Client: The target is RNA polymerase subunit sigma-70 from Pseudomonadota. The site mixes aromatic and aliphatic side chains with charged and polar ones, so how does a binder cover the greasy parts without stranding polar groups away from water?

The target sequence is: MPSQSEQEVRKGLPALLPRMWRYSLVLSKKRDIADDLTQSGAERALNKASQYQSGTRLDAWTFSIISSIWKNQLRSDSVRRGQGVQSVDEVELEAVGSDSETNIFGVQVLNLVMKLPSEQKDVVFLVYVEGYSYKEAASVLDIPIGTVMSRLAAGRKKINEAVNATSTTKQGGL

The starting minibinder, 73 residues long, is: SEEEEEEKEIKDVIEFAKRVLYFIKMLGGDTNNPKVKKNIKKAIKALKKAKKKYKSEYDDELESYIERLEKYL

Backbone model:
């Protein structure tokens, strides 16, 4: 019989996959990397399911796994140097056809967040897209809460600048 | 089924409202930008439509989001 932790992970993980993918896309800015990162995250969560503490936030745990995999990939890319973290093929999402208002607005917000510097993207996504508290985001990312606060302040400033710039033009409006 | 489609539509609208509220918080409550106000109005309209259409167990939650968003208009 699988443990309670393993049962909770297996039951809860499928519903989390779209949120995990959006996070992976924000981190990587590329669809193929986001797909791979999401799959790796899901596989890691299933393999480590006995380590999940039953009754805690499963979504936070899965986001911490994705963050860890991504951090390791950045270290590997830095060592190999010459592999493309090049931003030339980076994604800008478009709302398609008869998409819901949730999808349309969500795309607009994600595109703004993806333009942030790497250090700000994860914190802004967790707090302002996923609605995590500063303390929860600090725990997910394994960084001091003061670092969360300073990165959020910097990210908010950039988002406000982008939004206010579009109020005088037709570009990138929300 | 019709019940699954109803629940998905309601949850999608609530998620839209949540995302707009998080974005307002990210802006420090500054909703003077016309495009931000447009999205607030869109979210309120979608919430009211879902509340009228479905008369579901979610009615109180839908009204709560409507009230929260209306503060910023």
């Amino acid at each position: 019989m699988p443990s309670q932790s393993e049962q909770e992970v297996r039951k809860g993980l499928p519903a989390l996959l779209p949120r995990m993918w959006r996070y992976s896309l924000v981190l990587s800015k590329k669809r193929d990397i986001a797909d791979d990162l999401t799959q790796s995250g899901a596989e890691r969560a299933l393999n480590k399911a006995s380590q999940y503490q039953s009754g805690t936030r499963l979504d936070a745990w899965t986001f911490s796994i994705i963050s860890s995999i991504w951090k390791n990939q950045l270290r590997s890319d830095s060592v190999r140097r010459g592999q493309g973290v090049q931003s030339v093929d980076e994604v800008e999402l478009e709302a398609v056809g008869s998409d819901s208002e949730t999808n349309i607005f969500g795309v607009q917000v994600l595109n703004l967040v993806m333009k942030l510097p790497s250090e700000q993207k994860d914190v802004v996504f967790l707090v302002y897209v996923e609605g995590y508290s500063y303390k929860e985001a600090a725990s997910v990312l394994d960084i001091p809460i003061g670092t969360v606060m300073s990165r959020l302040a910097a990210g908010r400033k950039k988002i406000n600048e982008a939004v206010n710039a579009t109020s005088t033009t037709k570009q990138g409006g929300l | 089924s019709e019940e699954e489609e109803e629940e998905k539509e309601i949850k999608d609208v609530i998620e839209f409202a949540k995302r707009v509220l998080y974005f307002i918080k990210m802006l420090g409550g500054d909703t003077n930008n016309p495009k931000v106000k447009k999205n607030i109005k869109k979210a309120i309209k979608a919430l009211k439509k879902a509340k009228k259409k479905y008369k579901s167990e979610y009615d109180d939650e839908l009204e709560s989001y409507i009230e929260r968003l209306e503060k910023y208009l």

Consultant: All structures and binding changes here come from computational prediction, not from experiment. The binder's first helix lies across target T102, F105, Y128 and I159, with further contacts from the following loop and second helix. Each variant is compared with the parent sequence, meaning the best design so far.

Client: What happens with M26R, N33M and N39F together?

Consultant: Binder M26 rests against target Y128, R156 and I159, loop residue N33 hydrogen-bonds to the backbone of target V163, and N39 on the second helix touches target F105. The variant is disfavored by the calculation and has no reliable placement. Putting a charge among greasy groups or losing the loop's bond could be responsible, but the changes cannot be separated.

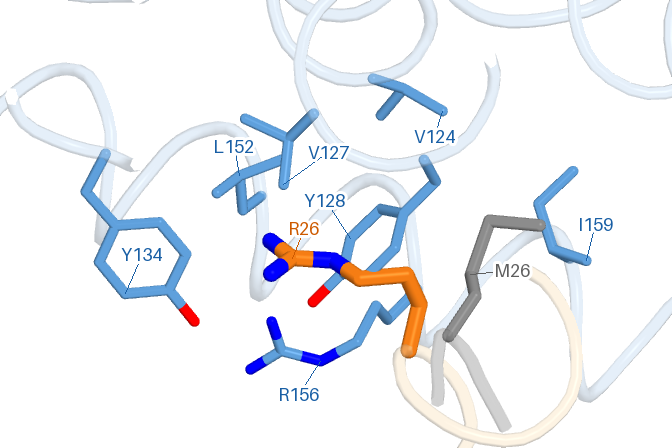
M26R is overlaid on the parent's pose near target Y128, R156 and I159, with the old side chain gray, the new one orange and target residues blue. Dashes in these pictures mark polar contacts in a single prediction; the discussion ignores those that don't recur across predictions.

Client: And F23W alone?

Consultant: Binder F23, on the first helix, sits among target F105, V109, L112, I159, V163 and L174. Tryptophan is inferior by the score. No dependable pose emerges, and I suspect the larger ring does not fit this hydrophobic patch.

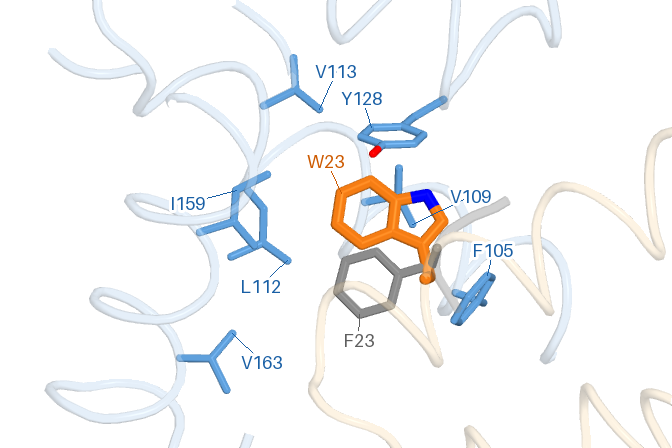
F23W is shown with target F105, V109, L112 and I159.

Client: What about M26L?

Consultant: This replaces the methionine lying against target Y128, R156 and I159. The calculation favors it, so it becomes the parent sequence. Leucine keeps those neighbors and adds a backbone hydrogen bond to R156. Elsewhere, binder K42 meets target E101, while binder E15 leaves target T102. A branched, less flexible side chain may settle here at a lower cost in lost motion.

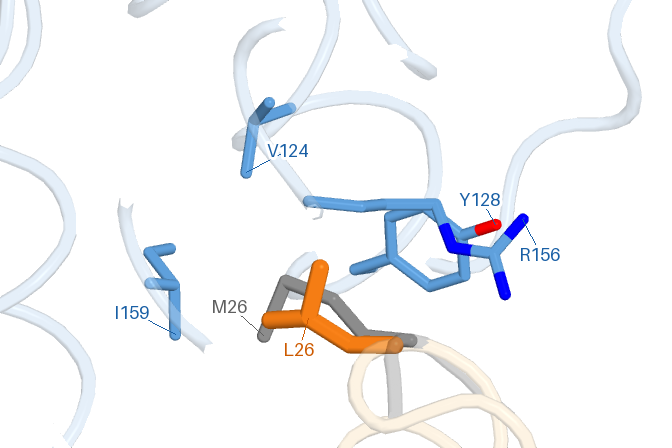
M26L is shown with target V124, Y128, R156 and I159.

Client: How does R19E fare?

Consultant: Binder R19, on the first helix, leans on target F105 and lies near target R22, another positive charge. Reversing its charge is strongly disfavored by the calculation. Without a trustworthy pose I can only infer that arginine's long side chain offers more than the apparent repulsion costs.

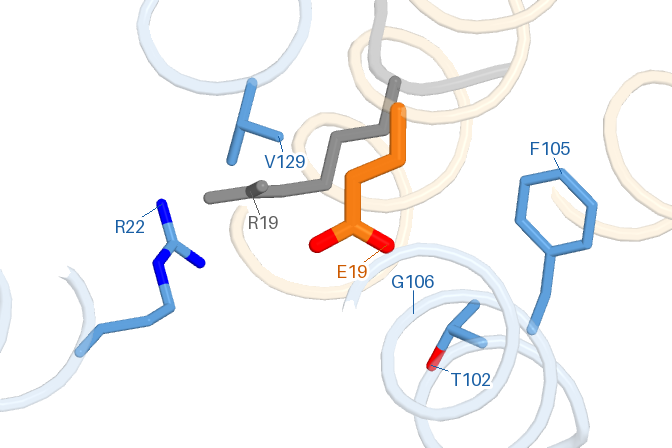
R19E is shown with target R22, T102 and F105.

Client: Suppose F16S, F23M and N39L are combined?

Consultant: All three binder residues touch target F105. F16 also reaches target E101 and T102, and F23 reaches V109, L112 and I159. By the score this variant is far inferior, and its placement is uncertain. Removing two aromatic rings plausibly hollows out the contact around F105, though no single change can be blamed.

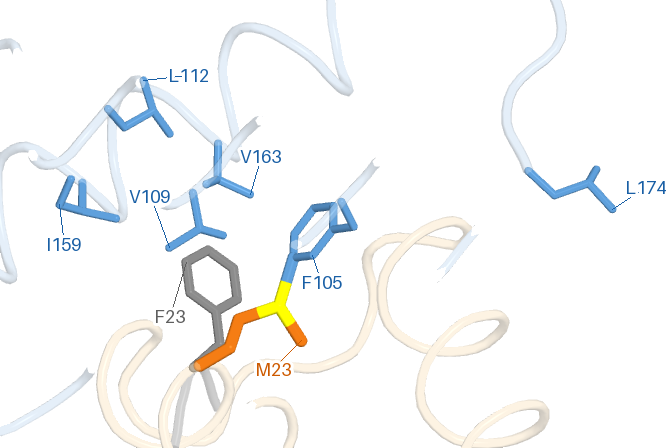
F23M is shown with target F105, V109, L112 and I159.

Client: What does R19F do?

Consultant: It replaces the same arginine beside target F105 and R22, and it is heavily disfavored by the calculation. No credible pose explains why. Since both an acid and an aromatic ring do poorly, the position may need arginine's combination of reach and a hydrogen-bond-donating tip.

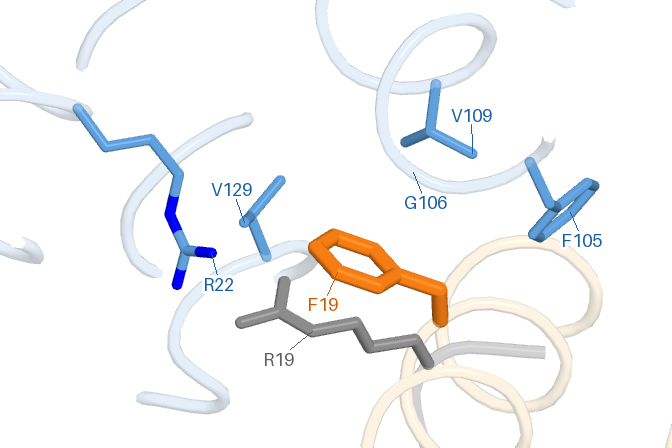
R19F is shown with target R22, F105 and G106.

Client: How about Y22L, K42R and L47A?

Consultant: Binder Y22, on the first helix, lies against target Y128 and G131. On the second helix, K42 forms a salt bridge with target E101, and L47 has no lasting target contact. The variant is superior by the score, and all three changes carry forward. L22 keeps the tyrosine's partners, R42 only grazes E101, and binder R19 gains contact with target T102. A smaller hydrophobic group seems sufficient at binder position 22, but the contacts do not clearly explain the gain.

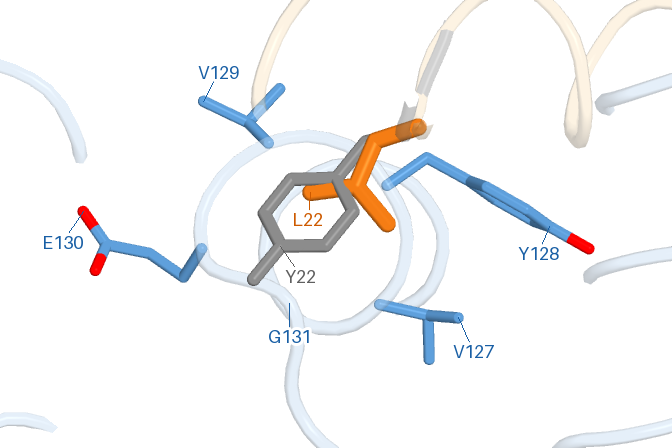
Y22L is shown with target Y128 and G131.

Client: And A46R?

Consultant: Binder A46, on the second helix, scarcely reaches target E101. Arginine is favored by the calculation and joins the parent sequence. It forms a salt bridge with E101, and binder R42 now does too. A long, positive side chain probably spans a gap to the carboxylate that alanine cannot.

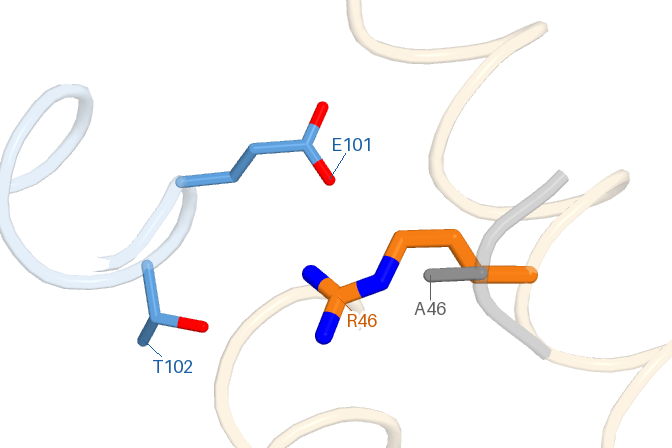
A46R is shown with target E101 and T102.

Client: What comes of D12E?

Consultant: Binder D12, on the first helix, hydrogen-bonds to target T102 through both backbone and side chain. Glutamate is inferior by the score. It keeps the backbone bond, but its side chain bonds to target S100 instead. The extra methylene likely carries the carboxylate past its better partner.

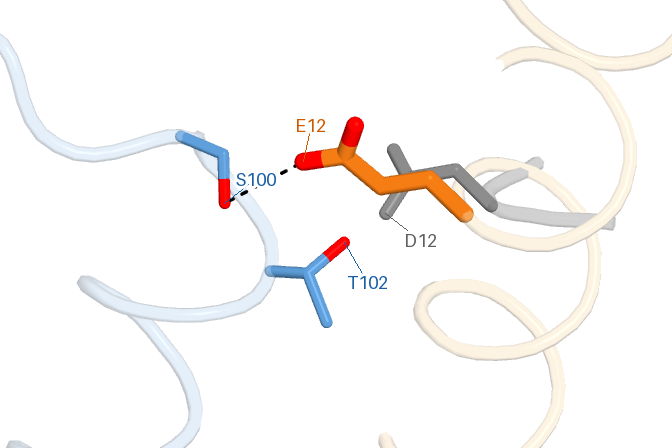
D12E is shown with target S100 and T102.

Client: What if D12I, F16M and D30Y come together?

Consultant: Binder D12 bonds to target T102, F16 covers target E101, T102 and F105, and loop residue D30 brushes target N164. The calculation strongly disfavors this variant. I12 has no stable contact, M16 keeps only T102, and binder E15 and R19 both lose T102. Binder Y30 and T31 gain hydrogen bonds to N164, and F23 gains target I159, but these apparently cannot offset the losses around T102.

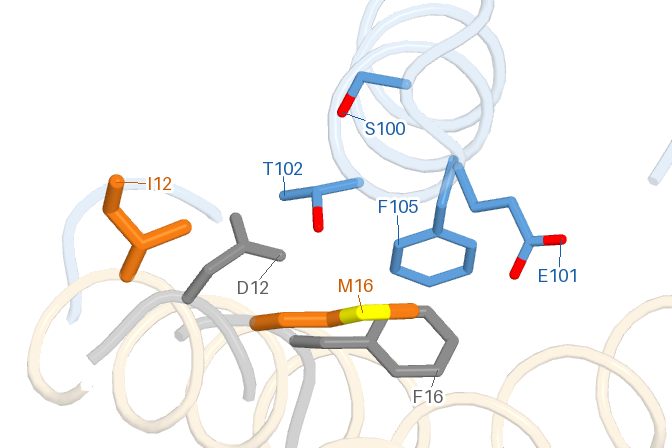
F16M and D12I are shown with target S100, E101, T102 and F105.

Client: And E15I, L22F and N33G?

Consultant: In the parent sequence, E15 touches target T102, L22 meets target Y128 and G131, and N33 bonds to the backbone of target V163. The result is far inferior by the score, with no reliable binding arrangement. Glycine removes the bonding side chain and may loosen the loop, although either other change could contribute.

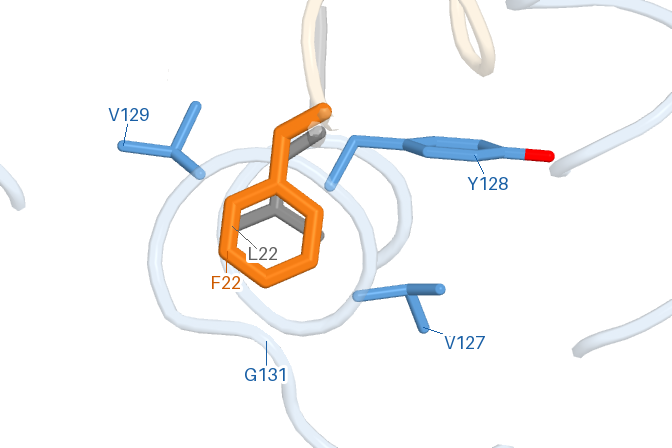
L22F is shown with target Y128 and G131.

Client: How do D30N, N39Y and E63K fare?

Consultant: Binder D30 makes slight contact with target N164, N39 touches target F105, and E63 on the third helix has no regular target partner. This set is favored by the calculation and becomes the parent sequence. N30 settles against N164 with a backbone hydrogen bond, Y39 keeps F105 and bonds to target Q108, and K63 stays uninvolved. Tyrosine may suit the edge of a greasy patch by offering both a ring and a hydroxyl, but its share of the gain is not isolated.

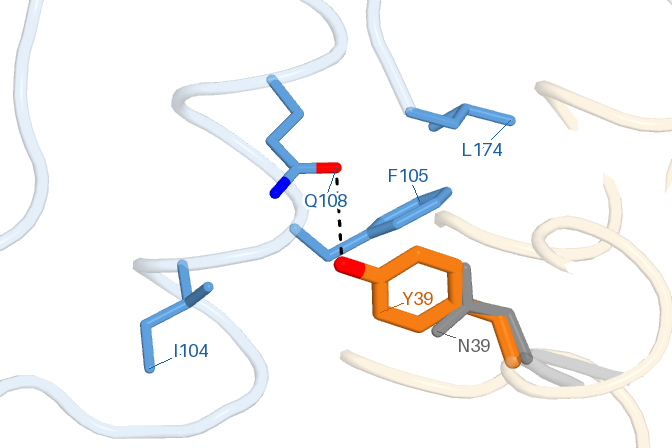
N39Y is shown with target F105 and Q108.

Client: What about R19E with K41R and L62F?

Consultant: Binder R19, still near target R22, now lies against target T102 and F105 and bonds to the T102 backbone. Binder K41 and L62 make no persistent target contact. The variant is inferior by the score. E19 retains only F105, and R41 and F62 find no partner. Binder R46 adds contact with target E101, but L26 loses a backbone bond to target N160. Glutamate cannot donate arginine's hydrogen bond, which may account for part of the drop.

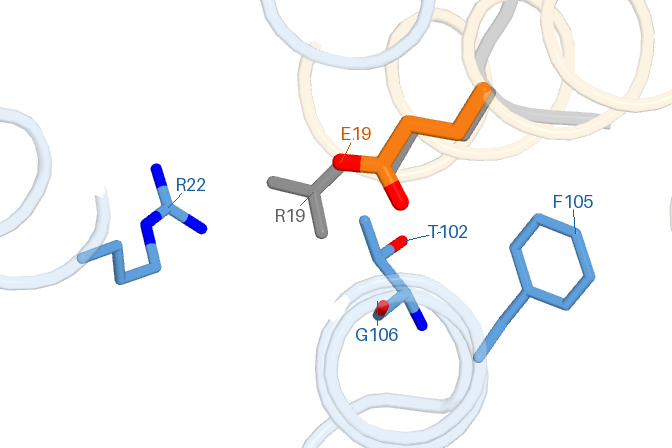
R19E is shown with target R22, T102, F105 and G106.

Client: What happens with L26M, K35S and Y39L?

Consultant: Binder L26 nestles among target V124, Y128, R156 and I159 and bonds to N160. K35, on the second helix, bonds to the backbone of target L174, and Y39 engages target F105 and Q108. This combination is sharply disfavored by the calculation. M26 keeps only Y128 and I159, S35 hardly reaches L174, and L39 loses Q108. Binder N30 also trades target N164 for N160. Several losses probably add up.

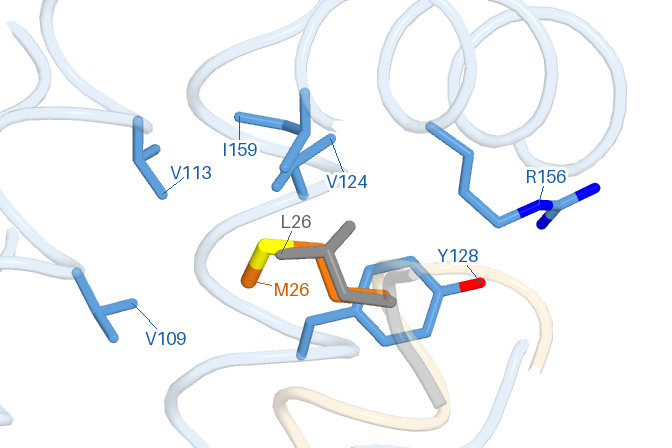
L26M is shown with target V124, Y128, R156 and I159.

Client: And V20Y, K25Y and G28E?

Consultant: On the binder's first helix, V20 touches target F105 and K25 touches target Y128, while loop residue G28 skims target R156 and N160. By the score the variant is far inferior, and it cannot be placed with confidence. Each change adds bulk, so crowding is a plausible but unconfirmed cause.

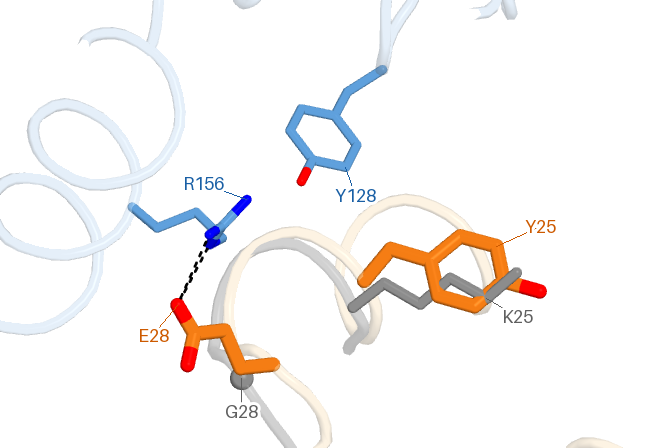
K25Y and G28E are shown with target Y128 and R156.

Client: Which design is best overall?

Consultant: The one carrying Y22L, M26L, D30N, N39Y, K42R, A46R, L47A and E63K. It is far superior to the start by the score, and its interface is predicted with confidence.

Its sequence is: SEEEEEEKEIKDVIEFAKRVLLFIKLLGGNTNNPKVKKYIKRAIKRAKKAKKKYKSEYDDELKSYIERLEKYL

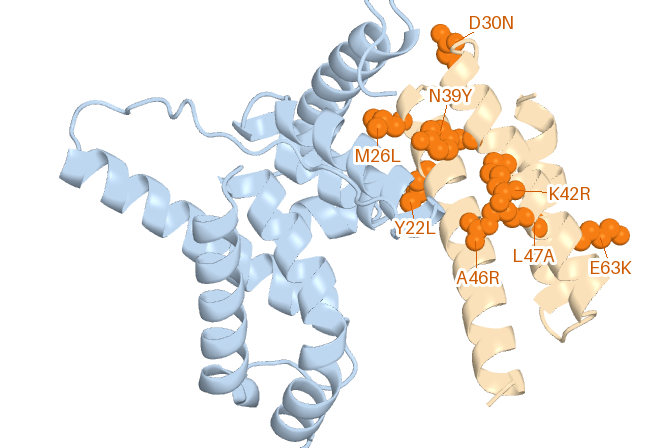
The final complex is shown with the target pale blue, the binder pale orange and side chains that differ from the start as orange spheres.

Client: So what does this target want from a binder?

Consultant: The predictions favor a closely fitted hydrophobic center, with binder F16, V20 and F23 around target F105, and leucines at binder positions 22 and 26 against target Y128. Around it they favor polar groups of suitable reach: binder D12 and R19 bonding to target T102, and R46, alongside R42, pairing with target E101. Binder Y39, N30, N33 and K35 add hydrogen bonds to target Q108, N164, V163 and L174 respectively, though their support comes only from combined changes.

The single changes give the clearest advice for predicted binding. Prefer leucine to methionine at binder position 26 and arginine to alanine at 46. Avoid enlarging F23 to tryptophan, lengthening D12 to glutamate, or replacing R19 merely because a like charge lies nearby.